Client: A proline stands out at this site, the last of three in a row near the end of the target's chain. The target is methylmalonyl-CoA epimerase from Pseudomonadota: MQICVVTRDLYRMLEQFTRIGVGPWRIYTFDQNTVRDQSFRGERRPHSHRLALAWSGTTFWEVIQPLHGDTIYTEWLERHGEGIQHVAQTCGALTFDERIREFGRRGYSVTQSGNFEGKVRFAYVDTEDTTGFAIELIDFPDGYDMPEPEEWYPAPPPK

The starting design is a 93-residue minibinder: SEEEEEEEEEEEFMKLLEKIFKKYSGREASSKILERVFGENEELIAYYYVFTNSLEKPDDDYLKRVFLYLFRQLPKEQRKKALEELKELLEEE

Co-folded model of the target and the binder:
Amino acid sequence: MQICVVTRDLYRMLEQFTRIGVGPWRIYTFDQNTVRDQSFRGERRPHSHRLALAWSGTTFWEVIQPLHGDTIYTEWLERHGEGIQHVAQTCGALTFDERIREFGRRGYSVTQSGNFEGKVRFAYVDTEDTTGFAIELIDFPDGYDMPEPEEWYPAPPPK
Amino acid sequence: SEEEEEEEEEEEFMKLLEKIFKKYSGREASSKILERVFGENEELIAYYYVFTNSLEKPDDDYLKRVFLYLFRQLPKEQRKKALEELKELLEEE
């Protein structure tokens, strides 16, 4: 299960997580070149952000700093400041499209979506008002491995 | 040279770790090393947890590599004391 914190200052937030023993962090930049089919509130628009990923025990942490363009991350920061913006889950027994339809039947719409490297579809649904955060659906192909990070924080794991 | 001295200290540190991990279980060994060598350094203790909690089941060889990383982060004037603390730990009952 992934938990995502949004921030305006990535390295400050990573330092705080590192101080409480969460890390090391893989850092990436996502933009229209790495995420295909970027969509935000029904419009195909490019956007970019820095993100950091870390496993700690069974928890998968993400920290996102938006860079350019309007996103659900920038909306969250304007309304709430820093904090947990979404929790991610996989599709389970249903296909990605079936999961989206089931959310739709329950009154939840996709607010933002994309396809990382053409391999990993994801979508955010507007559950904030009922659960306190957005839910992200992620469709990982079997055996998917993230590419090598651009950077580690504070350092790569000792080899 | 200074570079040769650092290599010798690191080699000695690893040899002491090998003995400590044979004397104690991995969790007990880690706890004792943290307390005796790194206990006054909040930053290095946090790094220990960063590198060990990021894996589900770190083995003893990985834990020793983490401790070597932490030893390398120690100020040079503290490294000889770290080696002494490990030697004392080995001699305890």

Where do they meet?

Consultant: The structures and binding effects I describe all come from computation, not experiment. The binder's third helix lies across the target's helical T18 and R19 and the loop from G21 to P24, also reaching G57. Its third and fourth helices share the proline-rich tail, P154 to K159. Each round is compared with the incumbent, the best design so far.

Client: What does V50A do, in the binder's third helix?

Consultant: The replacement is predicted to be harmless, and the incumbent stays. Valine touches the target's T18 and G21 through P24, while alanine keeps only G21, V22 and G23. The binder's V66 also takes over from Y69 against the target's P158.

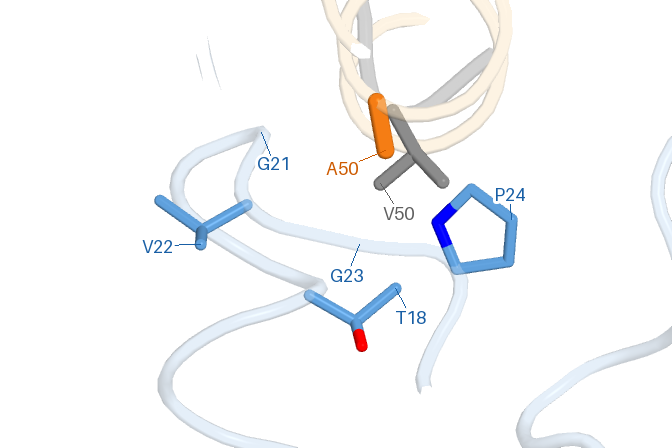
V50A beside the target's T18 and G21 to P24, with the old side chain gray, the new one orange and target residues blue. These views use one predicted model apiece and draw its polar contacts as dashes; the description keeps to bonds found in a majority of the models.

Client: And F51W, next door?

Consultant: It ranks lower. Phenylalanine rests against the target's P24, A155, P157 and P158, and aromatic faces generally suit proline rings. Tryptophan leaves the binder's placement uncertain, perhaps because its double ring is too broad.

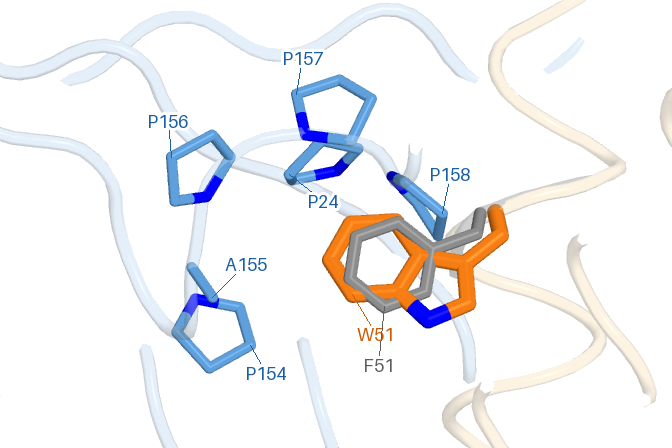
F51W with the target's P24 and P154 to P158.

Client: How about A46G, a turn earlier?

Consultant: A large predicted loss. Alanine lies against the target's R19, and with glycine no reliable complex emerges. Losing the methyl group or loosening the helix might be costly in this setting.

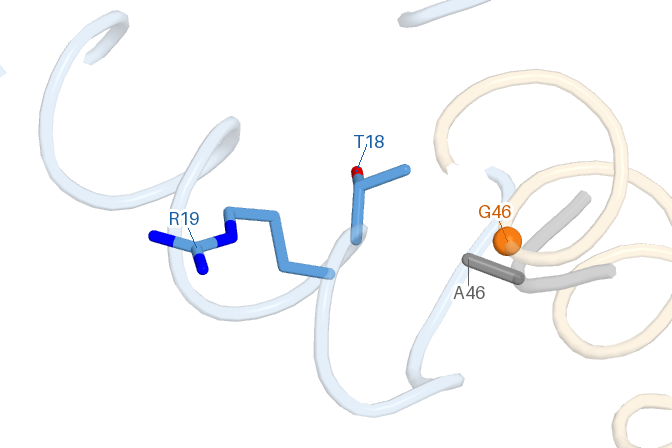
A46G near the target's T18 and R19.

Client: What about V50S?

Consultant: The predicted effect is negative, and the docking becomes doubtful. Alanine is tolerated at a similar size, so I suspect the cost is burying a hydroxyl where valine meets the target's G21 to P24 loop.

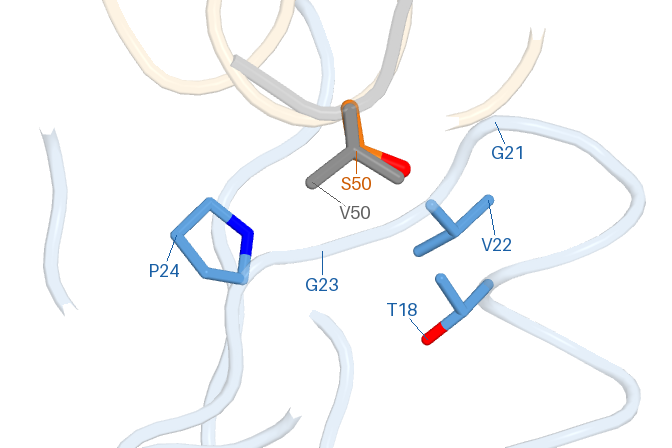
V50S with the target's T18 and G21 to P24.

Client: And F51I?

Consultant: It ranks far lower, with no dependable binding position. Isoleucine is hydrophobic but branched, and probably cannot replace a flat ring among the target's prolines.

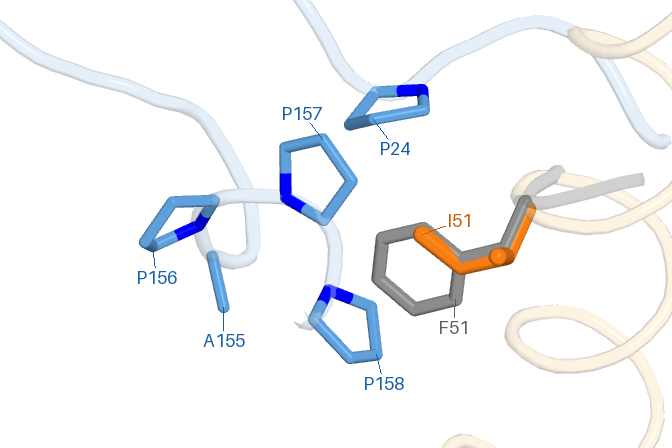
F51I beside the target's P24 and A155 to P158.

Client: What happens with K15E, E43K, F51Y and N53R together?

Consultant: They bring a predicted gain and become the incumbent. Y51 keeps the ring contacts with the target's P24, P157 and P158, and adds a hydrogen bond to the backbone of A155. R53 retains asparagine's backbone-to-backbone bond with the target's G57. Binder positions 15 and 43 make no lasting contact before or after. The added bond is a plausible contributor, but no single replacement can take the credit.

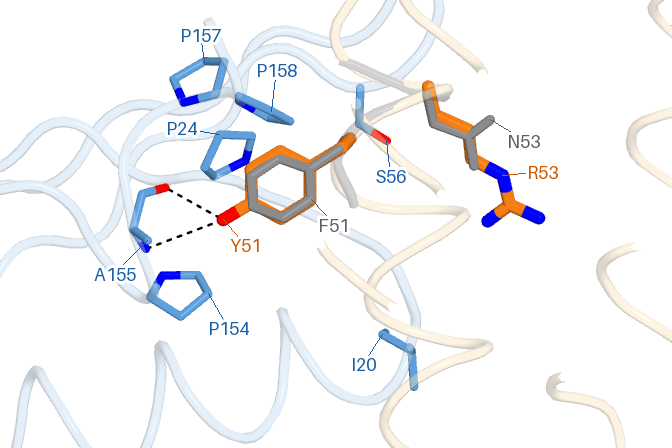
F51Y and N53R with the target's I20, P24, S56, P154, A155, P157 and P158.

Client: How do A46Q, Y49F, R53S and V66H fare as a set?

Consultant: They are predicted to weaken binding greatly. In the incumbent, A46 meets the target's R19, R53 bonds to G57, and Y49 and V66 just graze G21 and P158 respectively. The variant has no trustworthy placement. Glutamine might crowd position 46, but the four effects cannot be separated.

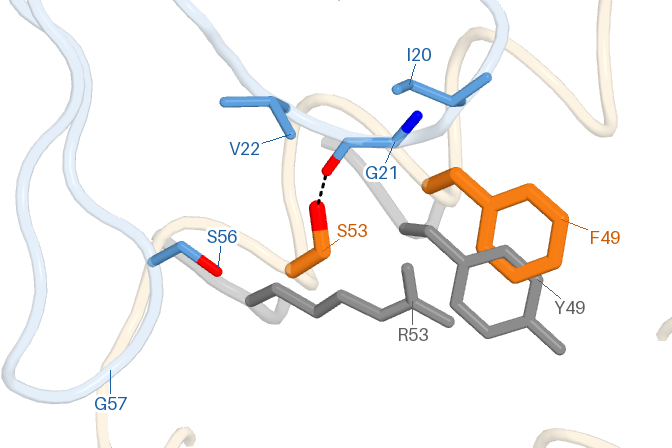
R53S and Y49F near the target's I20 to V22, S56 and G57.

Client: And the combination E18R, A46N, Y51M and R53N?

Consultant: Another large predicted loss, with the arrangement unresolved. The binder's E18 has no stable contact to lose, and N53 works in the starting design. That suggests the trouble is a larger side chain against the target's R19, or the loss of Y51's ring and hydroxyl, though neither is isolated.

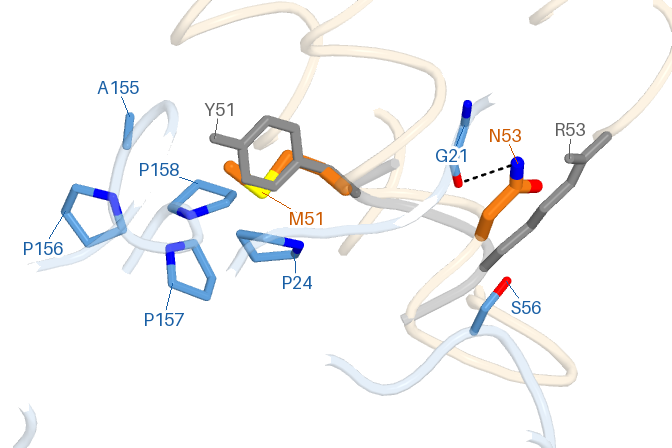
Y51M and R53N with the target's G21, P24, S56 and A155 to P158.

Client: What does V50Y do?

Consultant: It ranks far below the incumbent and yields no credible docking. Valine already sits close to the backbone of the target's G21 and G23, so there is probably no room for a ring.

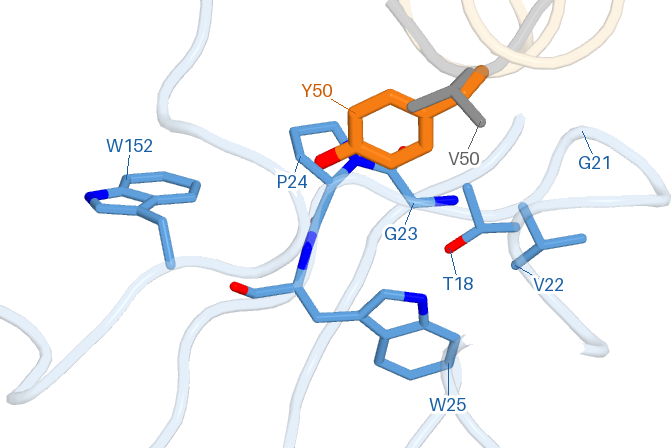
V50Y laid onto the earlier design's pose, with the target's T18, G21 to P24, W25 and W152.

Client: And Y51W?

Consultant: It is predicted to be very harmful, again leaving the complex uncertain. Tryptophan removes the hydroxyl that bonds to the target's A155. Since it also loses to phenylalanine, a poor fit among the prolines seems likely too.

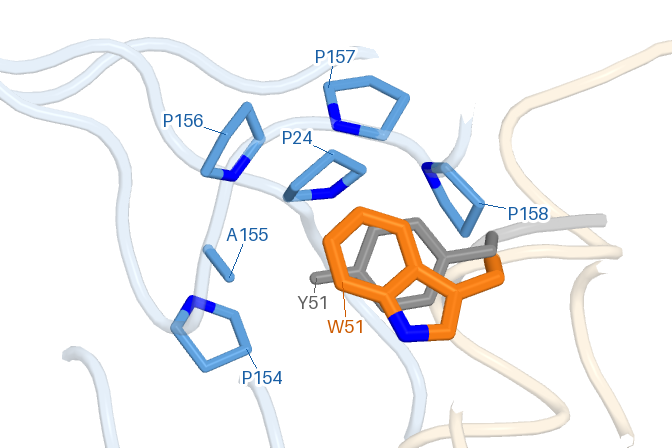
Y51W beside the target's P24 and P154 to P158.

Client: What about Y51F, R53N, Y69W and R72K?

Consultant: The set ranks lower. F51 keeps the three proline contacts but cannot hydrogen-bond to the target's A155, while N53 keeps the G57 bond. In the fourth helix, W69 touches the target's A155 as well as P158, and position 72 stays out of steady contact. The result fits a useful hydroxyl at 51 without proving it.

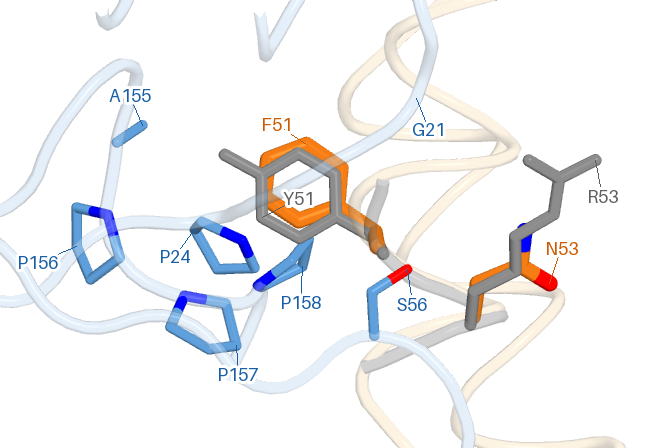
Y51F and R53N with the target's G21, P24, S56 and A155 to P158.

Client: What does V50A do on the present incumbent?

Consultant: Here the predicted effect is positive, and it is carried forward. Alanine again gives up the target's T18 and P24 and keeps G21 to G23, and the binder's Y69 leaves P158. But Y47 now hydrogen-bonds to the target's E15, and K43 lies against the target's R19 despite their like charges. The smaller side chain may let the helix settle closer.

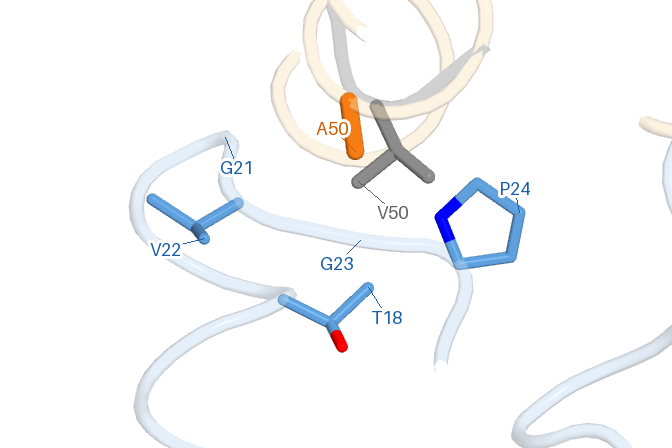
V50A with the target's T18 and G21 to P24.

Client: And F13A, in the binder's first helix?

Consultant: A large predicted loss. Neither side chain has a lasting target contact, though the binder's R65 loses a hydrogen bond to the backbone of the target's P158. The contacts hardly explain so large a drop. Phenylalanine may support the binder's own core.

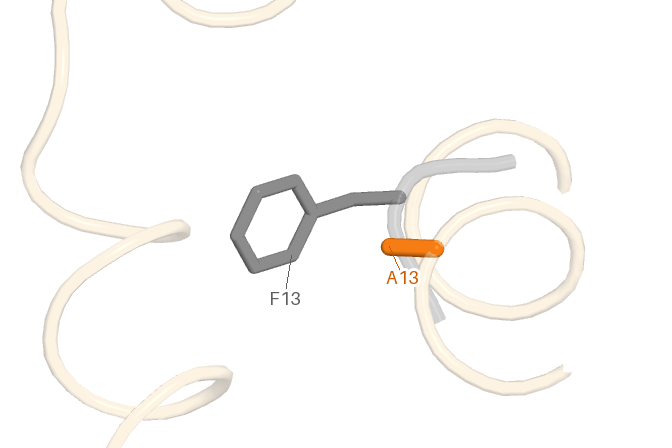
F13A, with no target residue close enough to be drawn.

Client: How does Y47F fare?

Consultant: It is predicted to weaken binding. The ring still meets the target's T18 and P154, but the bond to the target's E15 goes with the hydroxyl, and K43 no longer rests on R19. That hydroxyl appears to help anchor the helix.

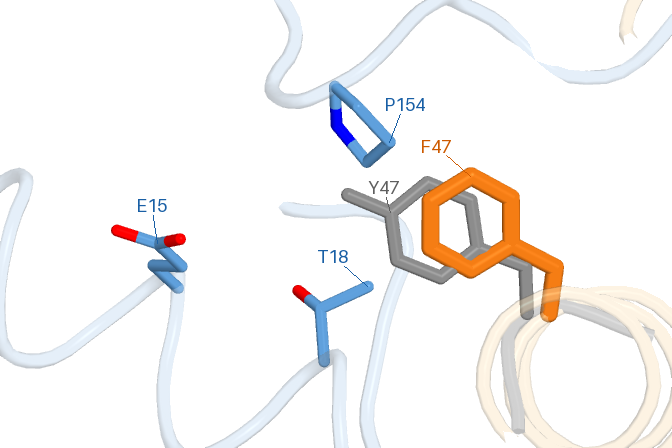
Y47F beside the target's E15, T18 and P154.

Client: And R53H?

Consultant: It ranks lower. The backbone bond to the target's G57 survives, but the binder's Y47 loses its bond to the target's E15. The side chain may influence how the helix sits, though the local contacts do not show how.

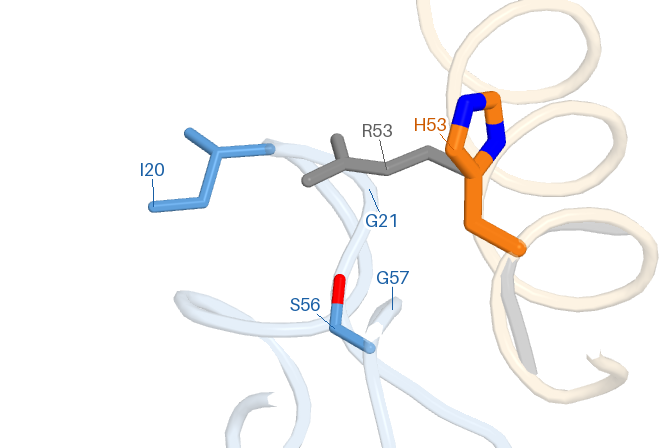
R53H near the target's I20, G21, S56 and G57.

Client: What about A46G in this background?

Consultant: This time it is predicted to be helpful, and it joins the incumbent. Alanine's contact with the target's R19 gives way to a light brush along T18 to G21. Glycine may permit a closer approach now that position 50 is small, although the round 3 design differs at other positions too.

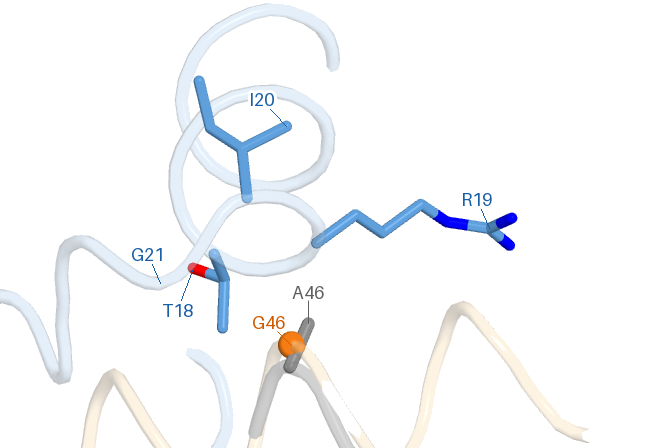
A46G with the target's T18 to G21.

Client: And Y47H?

Consultant: A predicted loss. Histidine keeps a hydrogen bond to the target's E15 and still touches T18 and P154, but lacks tyrosine's close packing against E15. Taken with Y47F, this suggests the position needs both a donor and tyrosine's reach.

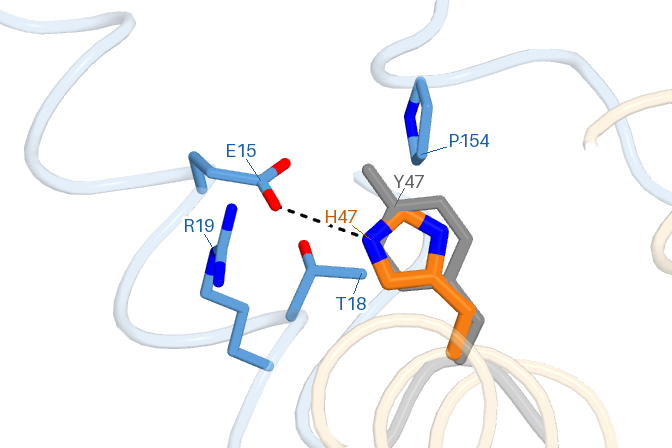
Y47H beside the target's E15, T18, R19 and P154.

Client: What does A50V do?

Consultant: It ranks far lower. Valine regains the target's T18 and P24, but Y47's bond to the target's E15 and K43's contact with R19 both disappear. Its bulk probably props the helix away, so touching more residues locally is no advantage.

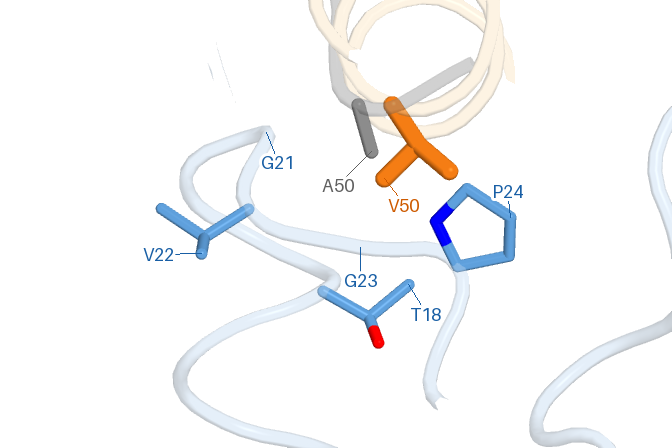
A50V with the target's T18 and G21 to P24.

Client: Which design comes out best overall?

Consultant: The round 16 design, which ranks far above the start and has a confidently modelled interface. It carries K15E, E43K, A46G, V50A, F51Y and N53R: SEEEEEEEEEEEFMELLEKIFKKYSGREASSKILERVFGENEKLIGYYYAYTRSLEKPDDDYLKRVFLYLFRQLPKEQRKKALEELKELLEEE

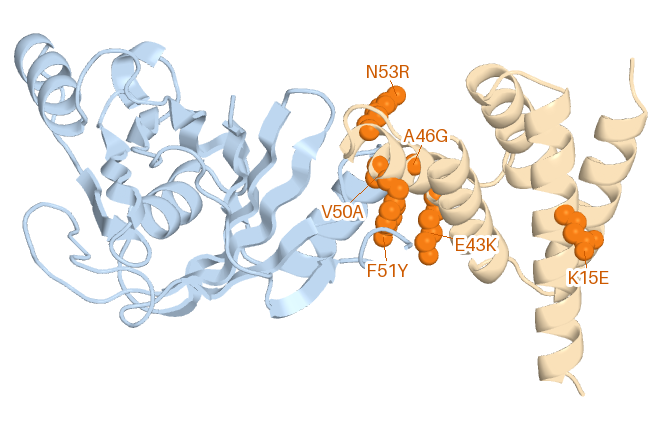
The final complex, with the target pale blue, the binder pale orange and side chains that differ from the start as orange spheres.

Client: So what does this target want from a binder?

Consultant: The predictions favor a helix with small residues facing the target's T18 to G23: alanine at binder position 50 and, in that final setting, glycine at 46. They favor tyrosine at 47, bonding to the target's E15, and at 51, lying among the prolines and bonding to the backbone of A155. Position 53 holds the target's G57 through its backbone, with arginine preferred to histidine. From the fourth helix, Y62, V66 and Y69 offer nonpolar surfaces to the target's tail, while R65 bonds to the backbone of P158 and K159.

They disfavor bulk or a hydroxyl at binder position 50, tryptophan or isoleucine at 51, phenylalanine or histidine at 47, and trimming F13 to alanine. The same replacement can rank differently as its neighbors change, so the small residues are best judged together with the rest of the helix.